The target is a thioredoxin from an Erysipelotrichia bacterium, a member of a family of small redox proteins. Its binding site combines helices, a short strand and several loops, and is rich in aromatic side chains.

Target sequence: MKKLLILAILLLTIVGCQKEKYLEYQKPTGVIADMSGYQGLISEQFYDITVDEILKKIENRETFIVYFGYEDCPWCNCVVPILHEVSIEKDMPVYYMDFNNSVNKENVSGMKQISELCGNDQQGLKEGQFAFFFPTVLYIKQGEVYKVHVGTVSGHNGFVDPLTEKQKERLAYQYNKEFEGLLVLEN

Starting design, a 64-residue minibinder: MEIVSVKSDDELVEALRLVQGRKEIHPSISSDPDNPSGYVLRLEVTDSEEARRVLARIREIAAR

Predicted starting complex, target first:
Amino acid sequence: MKKLLILAILLLTIVGCQKEKYLEYQKPTGVIADMSGYQGLISEQFYDITVDEILKKIENRETFIVYFGYEDCPWCNCVVPILHEVSIEKDMPVYYMDFNNSVNKENVSGMKQISELCGNDQQGLKEGQFAFFFPTVLYIKQGEVYKVHVGTVSGHNGFVDPLTEKQKERLAYQYNKEFEGLLVLEN
Amino acid sequence: MEIVSVKSDDELVEALRLVQGRKEIHPSISSDPDNPSGYVLRLEVTDSEEARRVLARIREIAAR
Repeated sequence: MKKLLILAILLLTIVGCQKEKYLEYQKPTGVIADMSGYQGLISEQFYDITVDEILKKIENRETFIVYFGYEDCPWCNCVVPILHEVSIEKDMPVYYMDFNNSVNKENVSGMKQISELCGNDQQGLKEGQFAFFFPTVLYIKQGEVYKVHVGTVSGHNGFVDPLTEKQKERLAYQYNKEFEGLLVLEN
Repeated sequence: MEIVSVKSDDELVEALRLVQGRKEIHPSISSDPDNPSGYVLRLEVTDSEEARRVLARIREIAAR
């Protein structure tokens, strides 16, 4: 009995000494985006950002989340309410690159630079290829691409269907894991 | 799905302006493997007269 008690104490101390390190999330600053074009959504969880500002934050080795989309996009309208709820649950507001803003839409050079960073790692693009899809959620960890979440969920067609309740649960689960994983340090 | 190739940044921007604010036509953009200065637009469109009109205008840009 004494040997089993000593072993159990050692196991507890070993587990406690191996805690993961986490980044502190730096909340967005600047202008809160007007999200009312997304079916009247009232939100303070989205902050306006331009393509050039994204590139500057990457160069500065920042950690952040940016949603790429626009209010007329049927797939975007499916994900924004869910991204809003997850951002609240995690207390992690996000940036919003509005593709309807001409400063972004007409900055093809900046979009190519972002796509090159994303496409080589996670979108299945060949080196030097460019692609931009909407909606996309880009997760940057200390200036490196951590995750690129393209679209909604597999099997969803935003032209014809809203997300089913199971698809909403699956998307929310994916966002929750991506938000959590962003803050995990690998040492 | 409809596919249109444009030859320059200026043609891309012009085509993207035609789809702005529309629910019947929805773009994705990629590089053109056959033209380093160009782009491929992949357009999800509804079966509607308005979508066909916008698509025709985009094809006119591409045909220049």

The binder's first helix and the following loop lie against target F99, N100, K105, E106 and V108. Its second strand pairs with target F130 to F132, while H26 on that strand and E44 on the third face the region around target Y70, W75 and F159. Each trial makes replacements in the baseline, the best binder so far. All effects described here are computed from the interfaces of predicted structures, and none is measured.

Trial 1 combines H26F and I29R, and predicted binding is much weaker. In the baseline, both on the second strand, H26 hydrogen bonds to target Y70 and rests against F159, while I29 contacts target F130 and shares a backbone hydrogen bond with F132. The variant has no reliable bound arrangement. Phenylalanine lacks histidine's polar ring atoms, and arginine brings charge into aromatic surroundings, so either could be responsible.

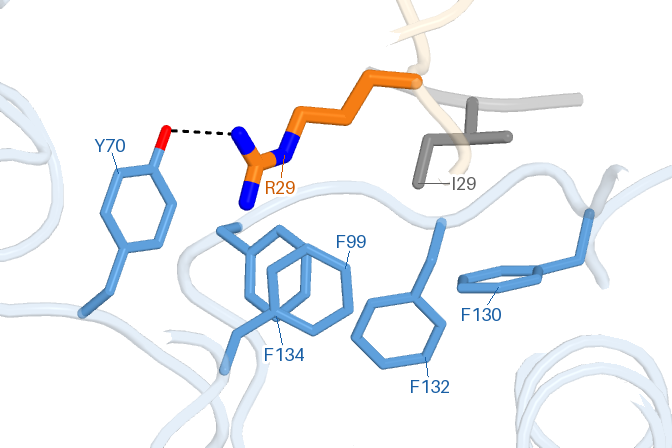
I29R near target Y70, F99, F130, F132 and F134, with the old side chain gray, the new one orange and target residues blue. In every panel, a dashed line is a polar contact in that particular model; only those that persist from model to model count as bonds in the text.

Trial 2, L16F, is expected to reduce affinity sharply. Leucine on the first helix sits against target F99 and K105, whereas with phenylalanine the binder cannot be placed with confidence. Both are hydrophobic, which suggests that the larger, rigid ring does not fit the space.

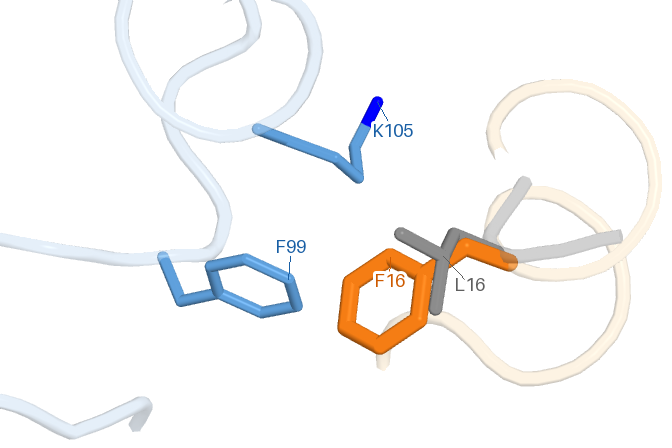
L16F overlaid on the earlier pose, beside target F99 and K105.

With H26M in trial 3, the modelled interface deteriorates severely, and no dependable complex emerges. Methionine might supply some nonpolar contact with target F159, but it is a poor substitute for histidine in the hydrogen bond to Y70.

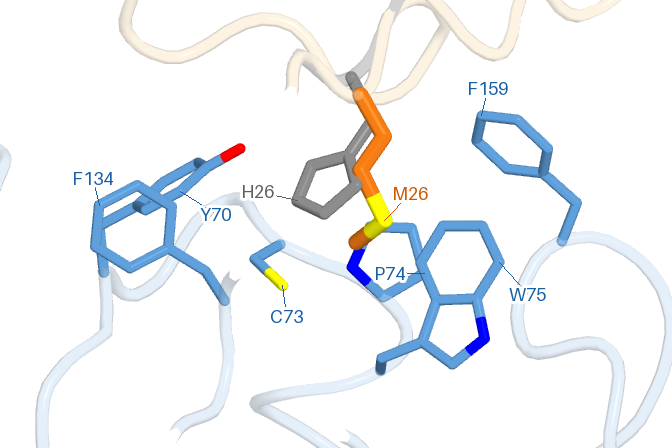
H26M overlaid on the earlier pose, among target Y70, P74, W75 and F159.

Trial 4 tests H26L, and the modelled interaction gets far weaker. Again the binder's placement is uncertain. Leucine, methionine and phenylalanine differ in shape but are all nonpolar, so the contact with target Y70 and F159 probably depends on histidine's combination of a flat ring and hydrogen bonding.

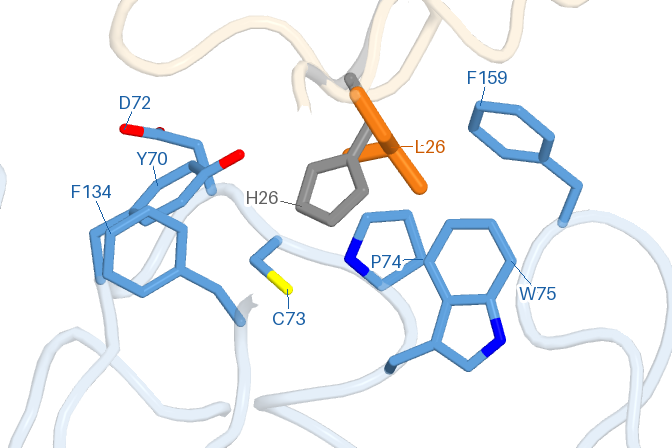
H26L overlaid on the earlier pose, among target Y70, D72, W75 and F159.

In trial 5, S30G makes predicted binding much stronger. Serine on the second strand leans on target A131, while glycine only grazes F130 and A131, so added contact at this position does not explain the gain. Because binder I29 and S31 both bond to the target backbone, removing the side chain between them may let the strands settle together more comfortably. S30G enters the baseline.

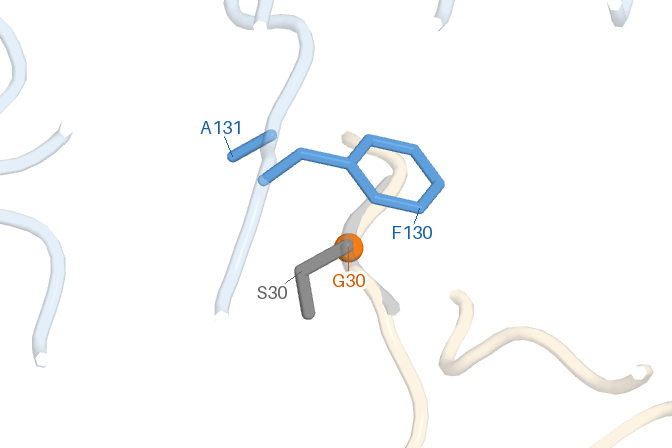
S30G beside target F130 and A131.

Trial 6 pairs G21R with G30D and is expected to reduce affinity greatly. The binder's loop residue G21 only brushes target D72, and G30 lies lightly against F130 and A131. The variant yields no trustworthy pose. Aspartate may crowd the paired strands, although the loss of a flexible loop glycine could matter as well.

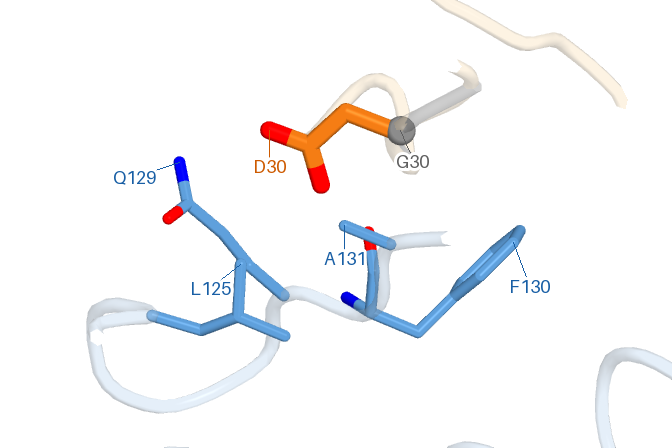
G30D overlaid on the earlier pose, near target Q129, F130 and A131.

V13L, in trial 7, makes the modelled interaction much weaker. Valine on the first helix contacts target E106, and leucine reaches both E106 and V108. Elsewhere, however, binder H26 loses the contact with target W75 that it has in the baseline. A longer side chain on the helix may disturb the fit across the site, outweighing its local gain.

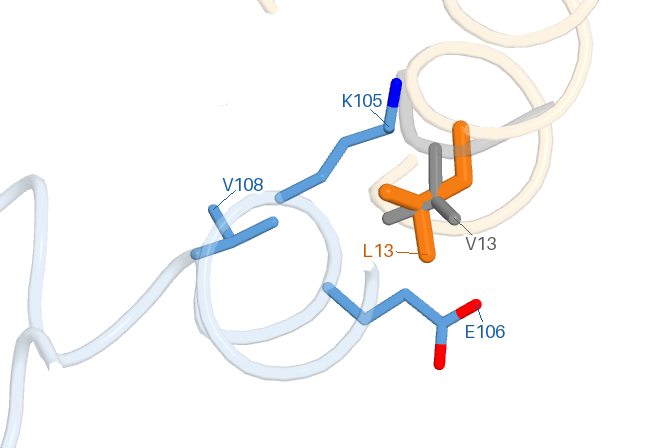
V13L near target K105, E106 and V108.

Trial 8 introduces S28I, and the modelled interface deteriorates markedly. Both side chains touch target F133 from the second strand, but with isoleucine the binder shifts and its H26 again parts from target W75. A hydrophobic residue seems a natural partner for phenylalanine, yet the branched bulk apparently cannot be accommodated without moving the binder.

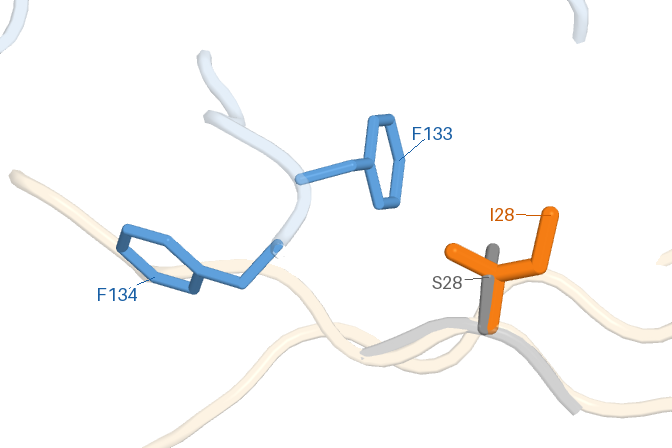
S28I near target F133 and F134, with the old binder overlaid on the new pose.

Predicted binding is far weaker with L16A and E44S together in trial 9. In the baseline, L16 contacts target F99 and K105, and E44 on the third strand lies against target W75 and F159. Shortening both plausibly removes support from two separate patches, and no well-defined complex remains. Their individual contributions are unresolved.

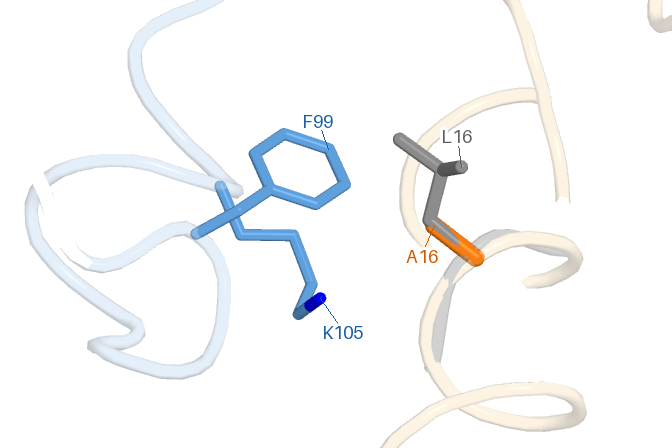
L16A overlaid on the earlier pose, beside target F99 and K105.

Trial 10 combines L16V and I29M, and the modelled interaction weakens greatly. The variant cannot be docked reliably. Valine may fall short of target F99 and K105, which L16 reaches, while methionine favors a strand less than isoleucine and may loosen the backbone pairing with target F132. Keeping both positions hydrophobic is not sufficient here.

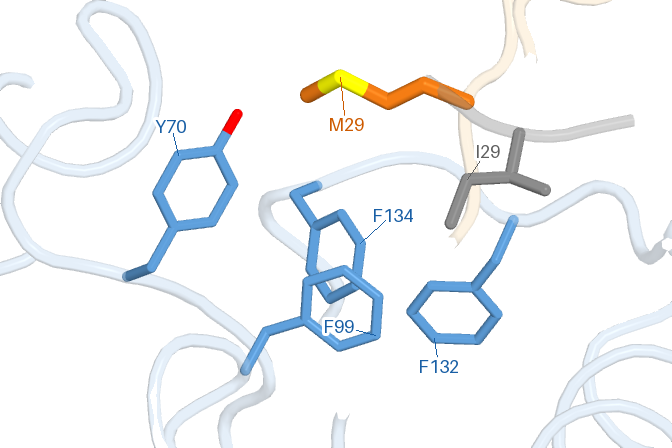
I29M near target Y70, F99, F132 and F134.

In trial 11, R22K with P27D is expected to lower affinity substantially. The binder's loop residue R22 has only a glancing contact with target D72, as P27 does with Y70 and F134, so these contacts hardly account for the variant's lack of a credible pose. One possibility is that aspartate removes proline's backbone constraint next to binder H26 while placing charge among aromatic rings.

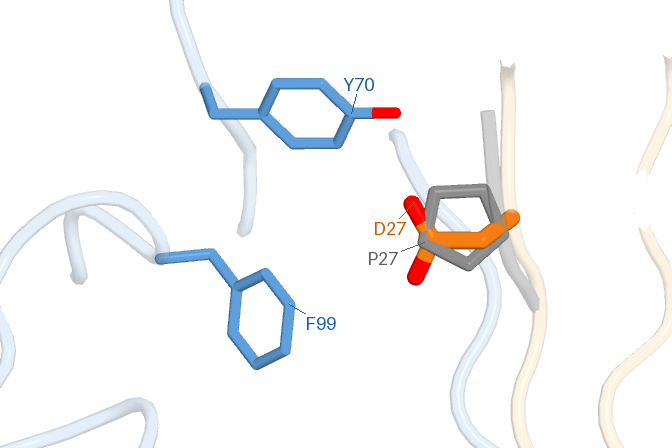
P27D overlaid on the earlier pose, near target Y70 and F99.

Trial 12 makes Y39L and T46S, and predicted binding is weaker. Tyrosine on the third strand spans target V108, K112 and F130, but leucine retains only F130. In the loop after that strand, serine scarcely meets target F159, against which threonine rests. Binder P27 and I29 gain contacts with target Y70 and M111, respectively, while Q20 loses its packing against K105 and S31 against F130. The reduced reach of the two smaller side chains is a likely cause.

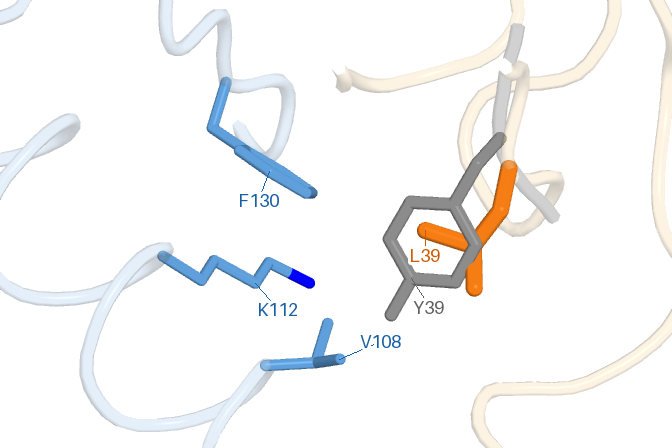
Y39L near target V108, K112 and F130.

With Q20E and T46L in trial 13, the modelled interface improves. Glutamine in the loop after the first helix hydrogen bonds to target K105 and the N100 backbone. Glutamate gives up the backbone bond but stays against both residues and forms a salt bridge with K105. Leucine keeps threonine's contact with target F159 and offers it a more hydrophobic surface. Either change could supply the gain, and both are carried forward.

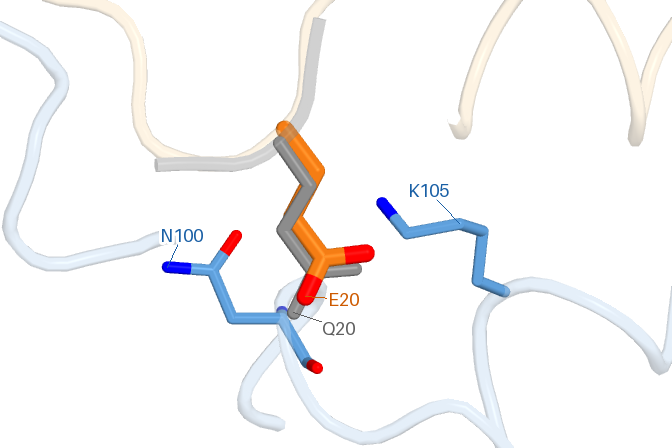
Q20E beside target N100 and K105.

Trial 14 joins V13A and E24N, and the modelled interaction gets much weaker. Alanine loses valine's contact with target E106 and finds no steady partner, while binder loop position 24 only skims target F159 before and after. The binder shifts, its E20 no longer nestles against target N100 and K105, and its E44 leaves W75. Together with V13L, this hints that valine is well sized for the helix contact, though E24N may contribute.

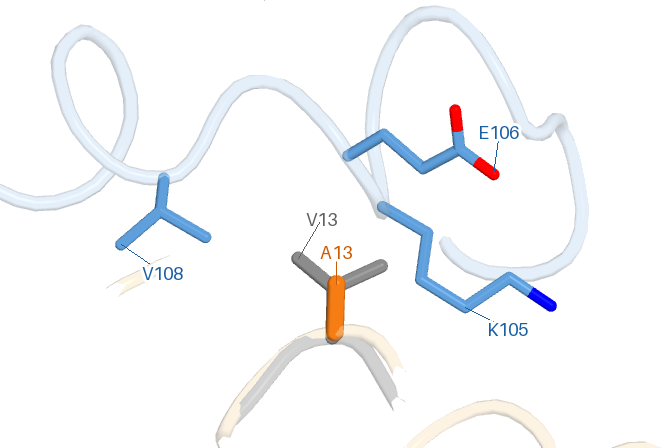
V13A near target K105, E106 and V108.

L46I, in trial 15, is expected to reduce affinity considerably. Leucine rests on target F159, whereas isoleucine has no lasting target contact and the binder changes position. The two are isomers, so shape is the likely issue. Threonine also branches near the backbone and does reach F159 in earlier designs, so such branching alone is not the explanation.

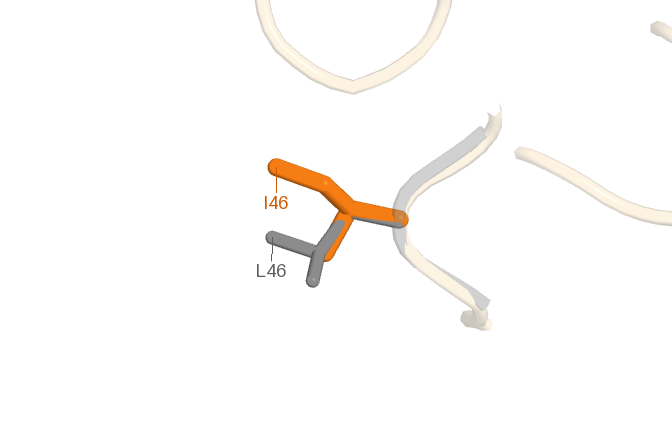
L46I with the old binder overlaid on the new pose and no target residue close enough to be drawn.

Trial 16 combines E20D and P27V, and predicted binding is much weaker. Aspartate preserves the salt bridge to target K105 but loses glutamate's packing against N100 and K105. With valine, position 27 gains a backbone hydrogen bond to target Y70, which proline only grazes. These polar contacts do not rescue the design, perhaps because the shorter acid fits less closely or because proline's rigidity is missed.

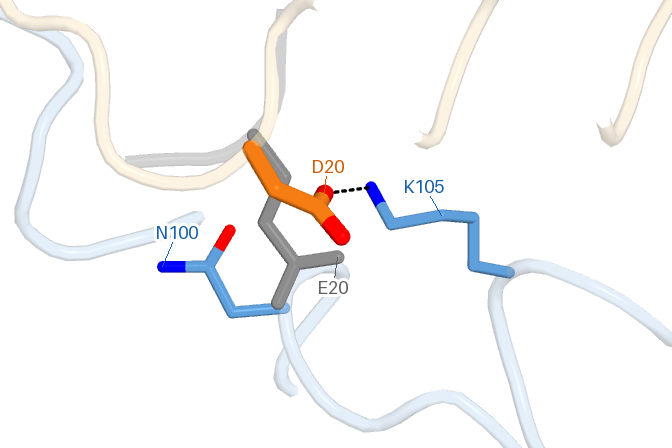
E20D beside target N100 and K105.

Trial 17 restores serine with G30S, and the modelled interface deteriorates. Serine again presses on target A131, where glycine makes only light contact, and binder K23 gains a contact with target D72. The result agrees with trial 5 and supports the inference that the paired strands fit better without a side chain here.

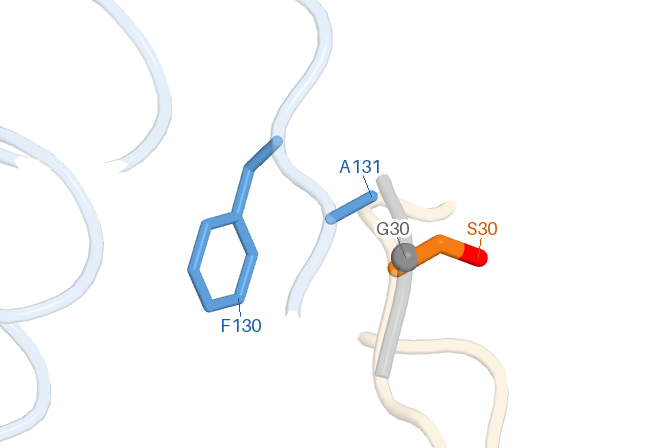
G30S beside target F130 and A131.

The best design overall is that of trial 13, carrying Q20E, S30G and T46L. Its interface is modelled with confidence, and its predicted binding is much stronger than that of the starting design.

Final sequence: MEIVSVKSDDELVEALRLVEGRKEIHPSIGSDPDNPSGYVLRLEVLDSEEARRVLARIREIAAR

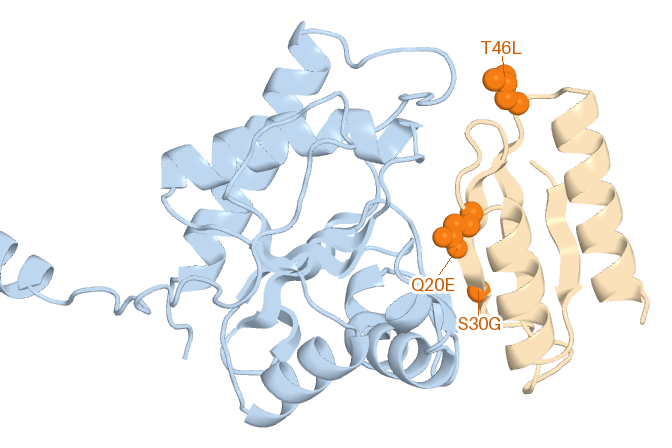
The final complex, with the target pale blue, the binder pale orange and side chains that differ from the start as orange spheres.

For this target, the predictions favor a binder strand that pairs through I29 and S31 with the backbone of target F132 and F130, with glycine at position 30 and a small serine at 28 beside target F133. They favor histidine at 26, which in the final design hydrogen bonds to target Y70 and contacts D72, P74, W75 and F159. On the helix, they prefer valine at 13 against target E106 and leucine at 16 against F99 and K105. Binder D9 and L12 against target V108, and the R17 salt bridge to E106, are retained but untested.

Leucine at 46 is preferred to isoleucine against target F159. With less certainty, since they are only changed in pairs, the predictions also support glutamate at 20 for target K105, proline at 27, tyrosine at 39 across target V108 and F130, and E44 against W75 and F159. They disfavor nonpolar substitutes for H26, extra bulk at 13, 16 or 28, and a side chain at 30. Despite the many aromatic residues in the site, close fit appears to matter more than added hydrophobic surface.